# Fitting a minibinder to a mycobacterial CAP domain

The starting design is a helical minibinder of 81 residues, modelled against a CAP domain-containing protein from Mycobacteriaceae.

Target sequence: MAIALTAFSVSVAPSAAADSTDLLRAAVAAARPAACPVRSDPVIDQAADEINKTTDRWINNTARAVPETNALPILKELGYGGSKASILSGASTSATNAIKATLIQGFQLVPDCSYKDYGVSTLYNAKKDMILTTVVLAA

Starting binder: MTKEELIEKLKIIKKFDDENGGKKENLDIPDDVKDAIKSIVKSNPFLFNEDAAEYYLKKKDPESFELLYEELEESVLMLPD

A model of the two together, with the target as the first chain:
Amino acid sequence: MAIALTAFSVSVAPSAAADSTDLLRAAVAAARPAACPVRSDPVIDQAADEINKTTDRWINNTARAVPETNALPILKELGYGGSKASILSGASTSATNAIKATLIQGFQLVPDCSYKDYGVSTLYNAKKDMILTTVVLAA
Amino acid sequence: MTKEELIEKLKIIKKFDDENGGKKENLDIPDDVKDAIKSIVKSNPFLFNEDAAEYYLKKKDPESFELLYEELEESVLMLPD
């Protein structure tokens, strides 16, 4: 039996270009030494999303909003059992530059093998026309 | 420091970046440019930190300086009005 349509391949079309969140996730993993890969964790993604939203509210000039600076309370509330965390943030008119900014901020933290897990978030802020990125590193 | 004051600091840095973008290495970064950078970094610790700024300043090559300028510019532009 031949697998033969013009579309005979049941193979999916080539992957769509990765979205900005997937690009950020891959960039963090790639910046890690091969000897100590960092694990992507959906719970930490959720924490990164919540933190990124505080930055978004701050940029929108709401009088009481401030960016979050401590991920541990959020992580604990979400059920992550670690004891340390760091937040990295980026913002730019392009996803590529926002990701670069995040990795520049984290140039010592991302390769630090003492962080075991991570999560990422990207978010569009229409007021400034910027992509906001957040990375949370945890262990 | 106000966003407007930080924009004036950016102009100092941009003038230096424009004047030195053709050099290959060993930038001589003036104190007023270093001070402007530190002012911006201190004003927006959420997007940039002093250790990262110091790392890029110590490299003293035009490509690293241009990257630093681009990140400083974005950090000021994102600030609430």

The binder's central loop lays F46 against target W58 and P67, rests L47 along target strand S89 to A91, and hydrogen-bonds to target Q105. Its third helix covers target I104 and F107. The fourth sets M78 among target W58, I59, A91 and M130, and the tail holds target W58 and K128.

All structures and effects on binding here are computed, not measured. Each step applies swaps to the reference, the best design so far. Residues belong to the binder unless marked as the target's.

## 1. Positions 74 and 79

In silico, E74->D/L79->E should sharply lower affinity for the target. In the reference, E74 touches target S92, while L79 leans on target W58. The variant cannot be placed reliably, so its contacts are unknown, but a carboxylate is plausibly a poor substitute for leucine beside an indole ring.

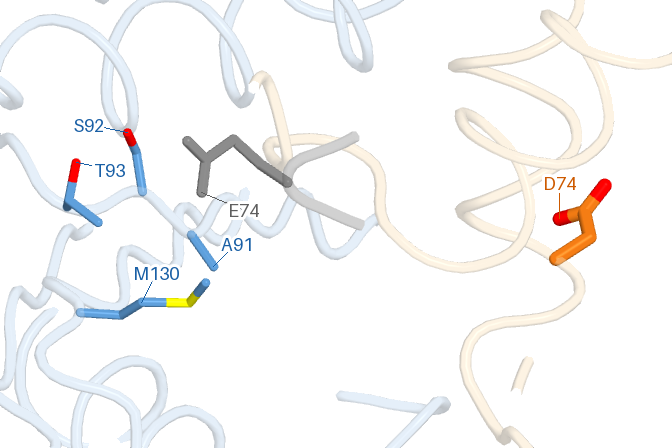
E74->D on the reference pose near target S92 and M130, with the old side chain gray, the new one orange and target residues blue. Throughout, dashed lines are the polar contacts of just the one model drawn; the text follows the consensus of the predictions, so the two can differ.

## 2. Positions 46 and 80

Under the F46->T/P80->L variant, interaction with the target is predicted to be strongly disfavoured. Both original rings lie against target W58, and no dependable pose emerges without them. Disturbed packing around that tryptophan may be responsible, though the swaps cannot be separated.

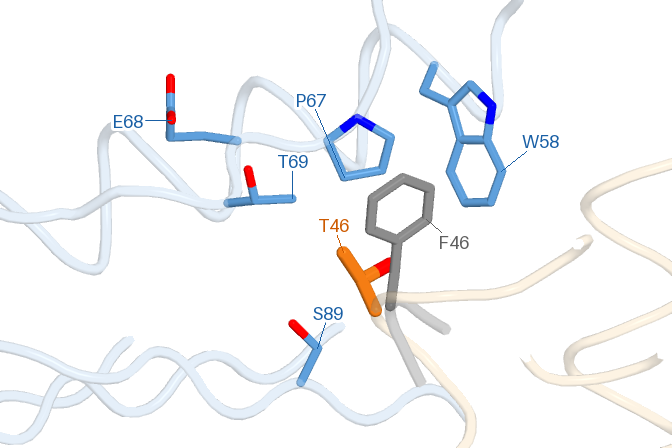
F46->T with target W58 and P67.

## 3. Positions 49 and 71

N49->T/E71->P is worth a look, because it severely impairs predicted binding. N49 ordinarily hydrogen-bonds to the backbone of target Q105, and E71 meets target A101 and I104. The new arrangement is uncertain. Proline, lacking an amide hydrogen, could distort the fourth helix.

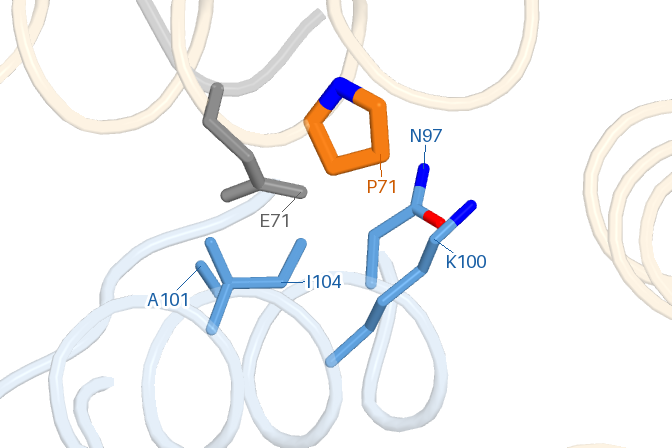
E71->P with target K100, A101 and I104.

## 4. Position 48

The binder is altered by F48->H. Its modelled grip stays about as it was. The phenyl ring's contact with target I104 gives way to a histidine that only grazes target Q105, and E71 also leaves target I104. These contacts appear dispensable, but the swap is not adopted here.

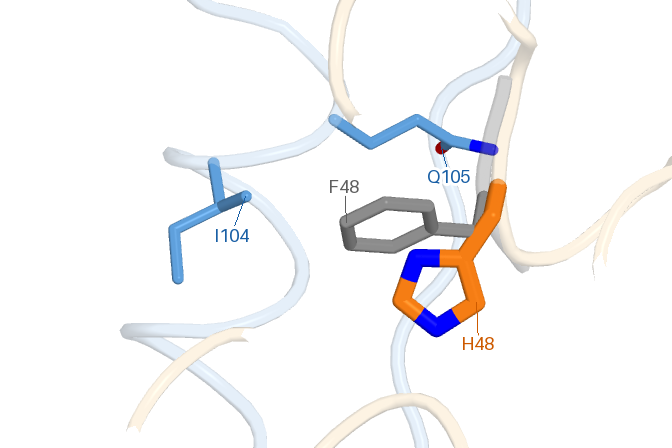
F48->H with target I104 and Q105.

## 5. Positions 71, 74, 78 and 79

In silico, E71->S/E74->D/M78->A/L79->E should greatly reduce affinity. The original residues span the target from A101 past S92 to W58. No trustworthy pose remains, perhaps because shortening three side chains and charging a fourth removes too much packing surface.

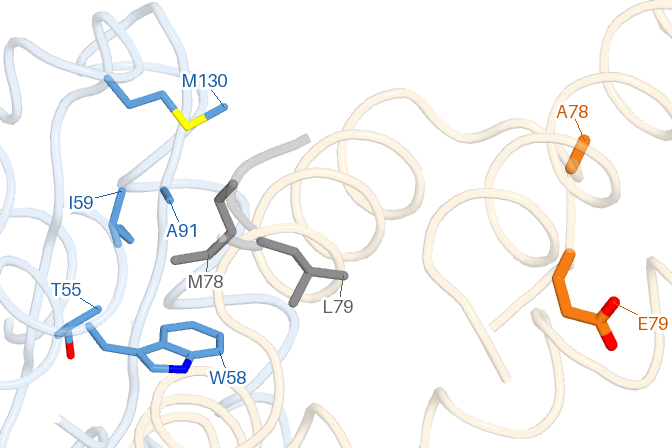
M78->A/L79->E on the reference pose, near target W58, I59 and M130.

## 6. Position 46

With F46->D, the interaction is expected to be heavily disfavoured. This swap alone leaves the binder without a settled placement. F46 covers target W58 and P67, and an aspartate there would probably shed water with no positive partner to compensate.

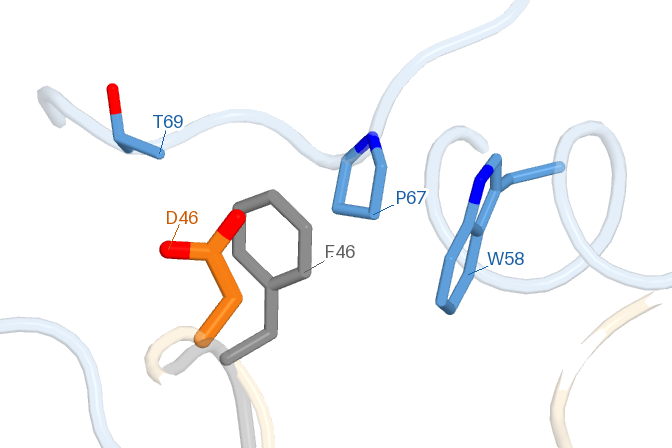
F46->D on the reference pose, beside target W58 and P67.

## 7. Positions 78 and 80

M78->A/P80->K merits attention for greatly weakening computed binding. Alanine cannot fill the space methionine occupies between target I59 and M130, and lysine brings charge where proline meets target W58. Either could matter, as the variant's position is unresolved.

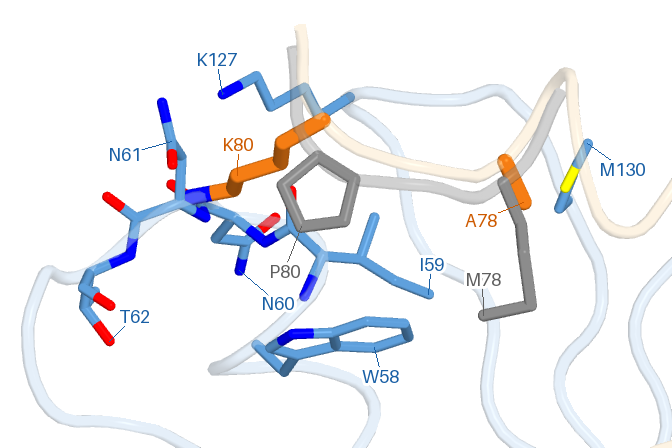
M78->A/P80->K on the reference pose, near target W58, I59 and M130.

## 8. Positions 3 and 55

The binder receives K3->E/Y55->W, and its predicted grip is much loosened. K3 sits near the like charge of target K128, so reversal looks helpful on paper, while Y55 rests on target F107. The bulkier indole may fit badly, but there is no reliable pose to confirm it.

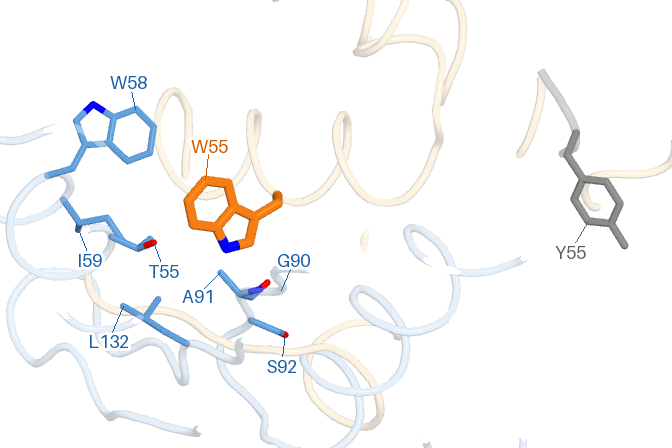
Y55->W on the reference pose, with target W58, I59 and A91 drawn.

## 9. Positions 3, 45, 46 and 77

In silico, K3->D/P45->N/F46->N/L77->Q should lower affinity steeply. P45 and L77 only brush the target, whereas F46 lies on target W58 and P67. The binder has no clear placement afterwards, possibly because three nonpolar residues turn polar together and the loop loses proline's stiffness.

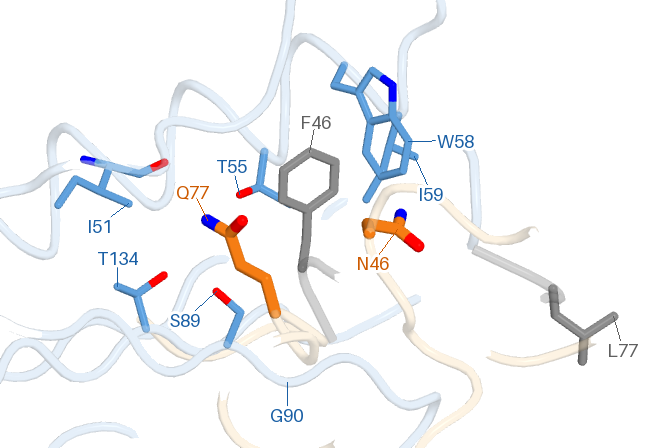
F46->N/L77->Q on the reference pose, with target W58, I59 and S89.

## 10. Positions 44, 47, 70 and 71

Under N44->I/L47->R/E70->L/E71->N, the modelled interaction is essentially unaffected. R47 hydrogen-bonds to the backbone of target S89, but N49 loses its bond to target Q105. N71 keeps target A101, while L67 takes over contact with target I104. Gains and losses seem to cancel, and the starting design remains the reference.

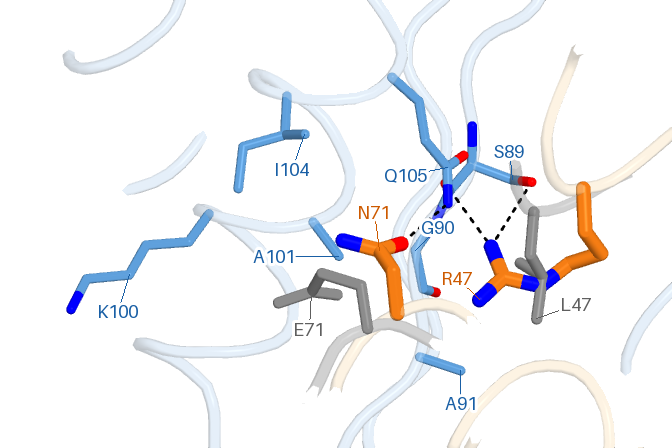
L47->R/E71->N with target S89, G90, A101 and I104.

## 11. Positions 48 and 74

F48->H/E74->D is worth a look, because it improves predicted binding. H48 makes no lasting contact, and L47 slips off target G90, but D74 adds a hydrogen bond to target S92. Since F48->H alone is neutral, the shorter acid probably supplies the gain by meeting the serine more precisely. This also casts suspicion on L79->E in step 1. H48 and D74 both enter the reference.

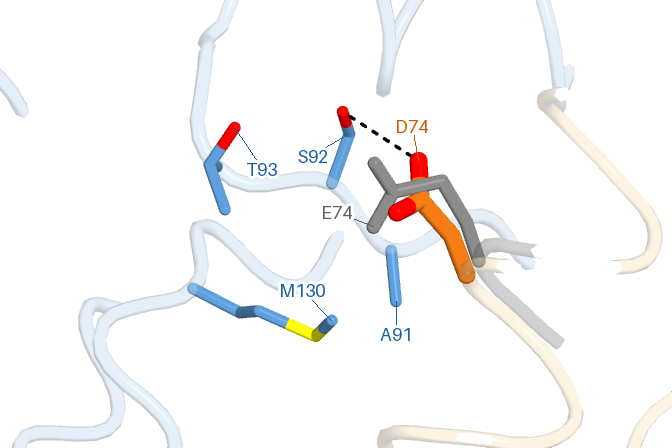
E74->D with target A91, S92 and M130.

## 12. Position 71

The binder is altered by E71->T. Its computed grip is thereby tightened. Threonine retains the contact with target A101, and L67, a helical turn away, now reaches target K100. A compact, uncharged side chain may sit more comfortably against alanine's methyl group. T71 is carried forward.

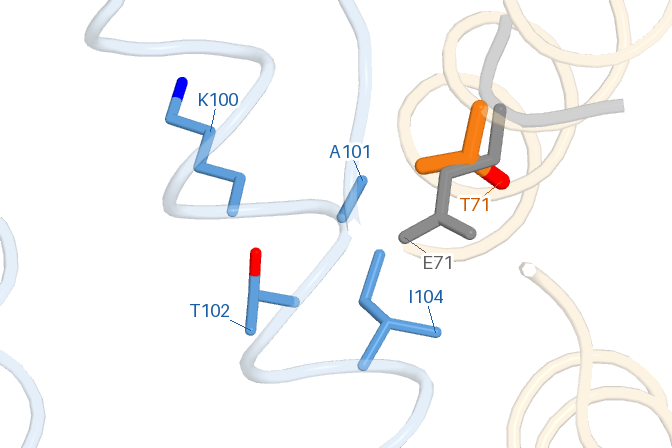
E71->T with target K100, A101 and I104.

## 13. Positions 3, 67, 77 and 79

In silico, K3->L/L67->E/L77->V/L79->F should cost a great deal of affinity. In the reference, L67 touches target K100 and I104, and the backbones of L77 and L79 hydrogen-bond to target K128. Reshaped side chains might pull the tail out of register, although the model is too uncertain to identify a cause.

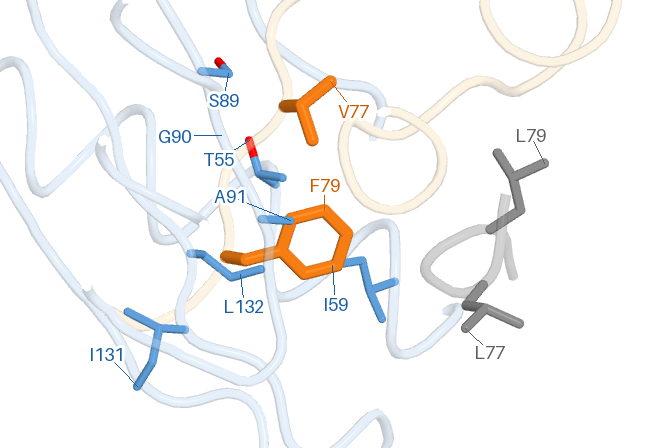
L77->V/L79->F on the reference pose, with target I59, A91 and L132.

## 14. Positions 47, 52, 55 and 56

Under L47->T/A52->L/Y55->K/Y56->F, binding is predicted to be strongly disfavoured. T47 loses target S89, L52 keeps target I104 but loses target F107, and N49 no longer bonds to target Q105. K55 and F56 retain their predecessors' partners. Leucine may crowd a space suited to alanine, and lysine may replace an aromatic face poorly, but neither effect is isolated.

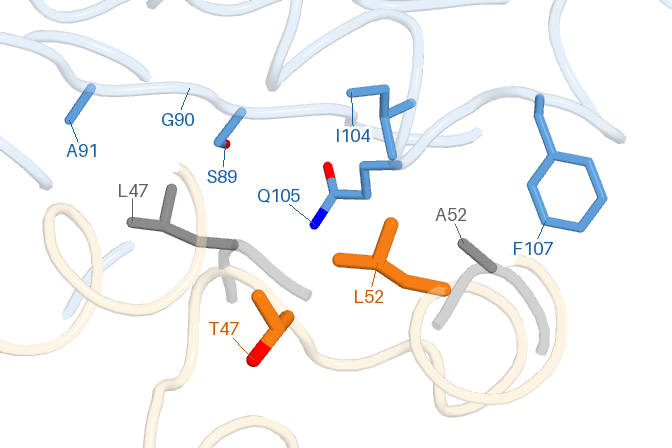
L47->T/A52->L with target S89, I104, Q105 and F107.

## 15. Position 74

D74->V is instructive, because it impairs modelled binding. Valine touches target A91 and M130 but gives up the hydrogen bond to target S92. Nonpolar packing apparently does not repay the loss of that well-placed polar contact, and D74 stays.

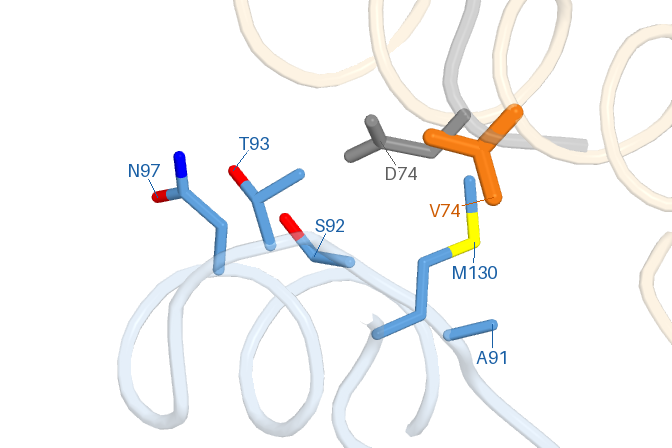
D74->V with target A91, S92 and M130.

## 16. Positions 46 and 78

The binder takes on F46->D/M78->I, and its expected grip is greatly loosened. The reference has F46 on target P67 and M78 in the hollow beside target I59, while the variant finds no convincing pose. Aspartate at 46, damaging by itself in step 6, could be explanation enough.

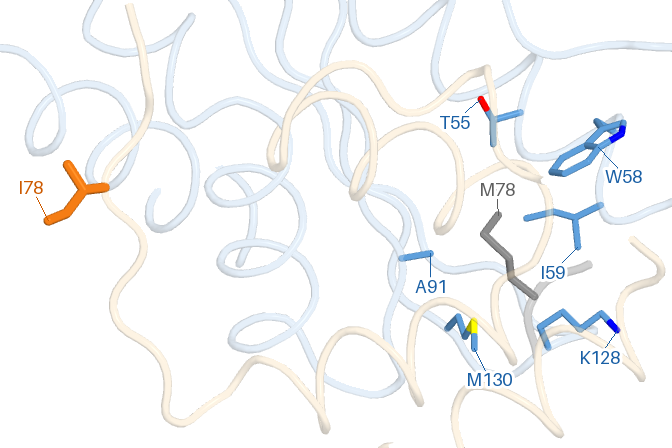
M78->I on the reference pose, among target W58, I59 and M130.

## 17. Positions 54 and 78

In silico, E54->K/M78->I should weaken affinity drastically. E54 has no persistent target partner, and the variant's placement is unreliable, so contacts do not explain the result. Charge reversal might unsettle the binder, or branched isoleucine might fit poorly in this particular sequence.

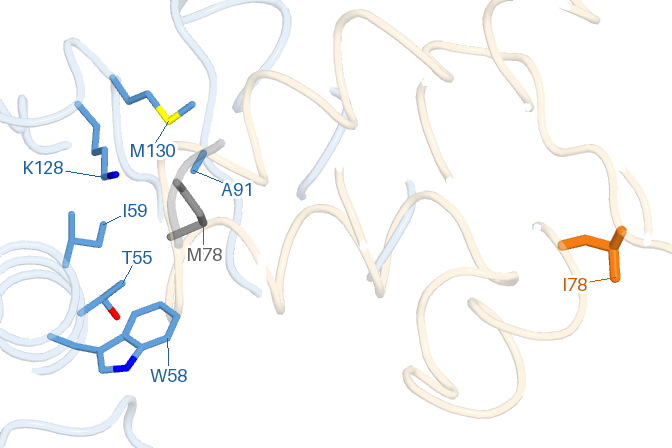
M78->I on the reference pose, with target A91, K128 and M130.

## 18. Positions 17, 46, 67 and 78

Under D17->Y/F46->S/L67->D/M78->I, interaction with the target is predicted to be favoured. D67 gives up target I104 but forms a salt bridge with target K100, as does E70. S46 preserves the contact with target P67 and the backbone bond to target Q105, so a ring is not essential here. I78 trades target W58 for target K128 while keeping target I59, A91 and M130. Y17 makes no steady contact.

The new charge pairs offer a plausible explanation, but no single swap can be credited, and the effect of I78 may depend on its companions. All four are kept.

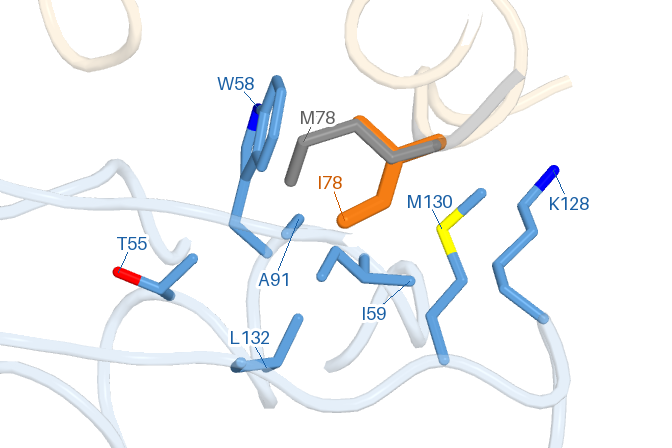
M78->I with target I59, A91, K128 and M130.

## The resulting design and what the target asks for

The best design comes from step 18 and is predicted to bind far better than the start. It carries D17->Y/F46->S/F48->H/L67->D/E71->T/E74->D/M78->I.

Final binder: MTKEELIEKLKIIKKFYDENGGKKENLDIPDDVKDAIKSIVKSNPSLHNEDAAEYYLKKKDPESFEDLYETLEDSVLILPD

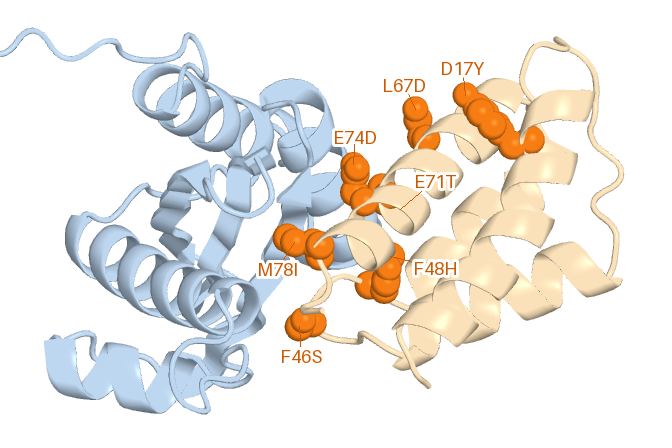
The final complex, with the target pale blue, the binder pale orange and side chains that differ from the start as orange spheres.

The predictions favour short, well-matched side chains along the binder's fourth helix: aspartate at 74 to hydrogen-bond with target S92, and threonine at 71 against target A101. Acids at 67 and 70 pair with target K100, though their support comes only from a combined change.

They also favour nonpolar cover around target W58, I59 and M130, supplied by methionine or, in some settings, isoleucine at 78, followed by L79 and P80. Small A52 and aromatic Y55 and Y56 are best retained over target I104 and F107. The central loop holds target Q105 largely through its backbone and accepts some variety, including histidine at 48 and, alongside other swaps, serine at 46 or arginine at 47.

The clearest things to avoid, by these predictions, are aspartate at 46 and loss of the hydrogen bond at 74. Combined swaps also argue, less decisively, against proline at 71, alanine at 78 and charged residues at 79 or 80.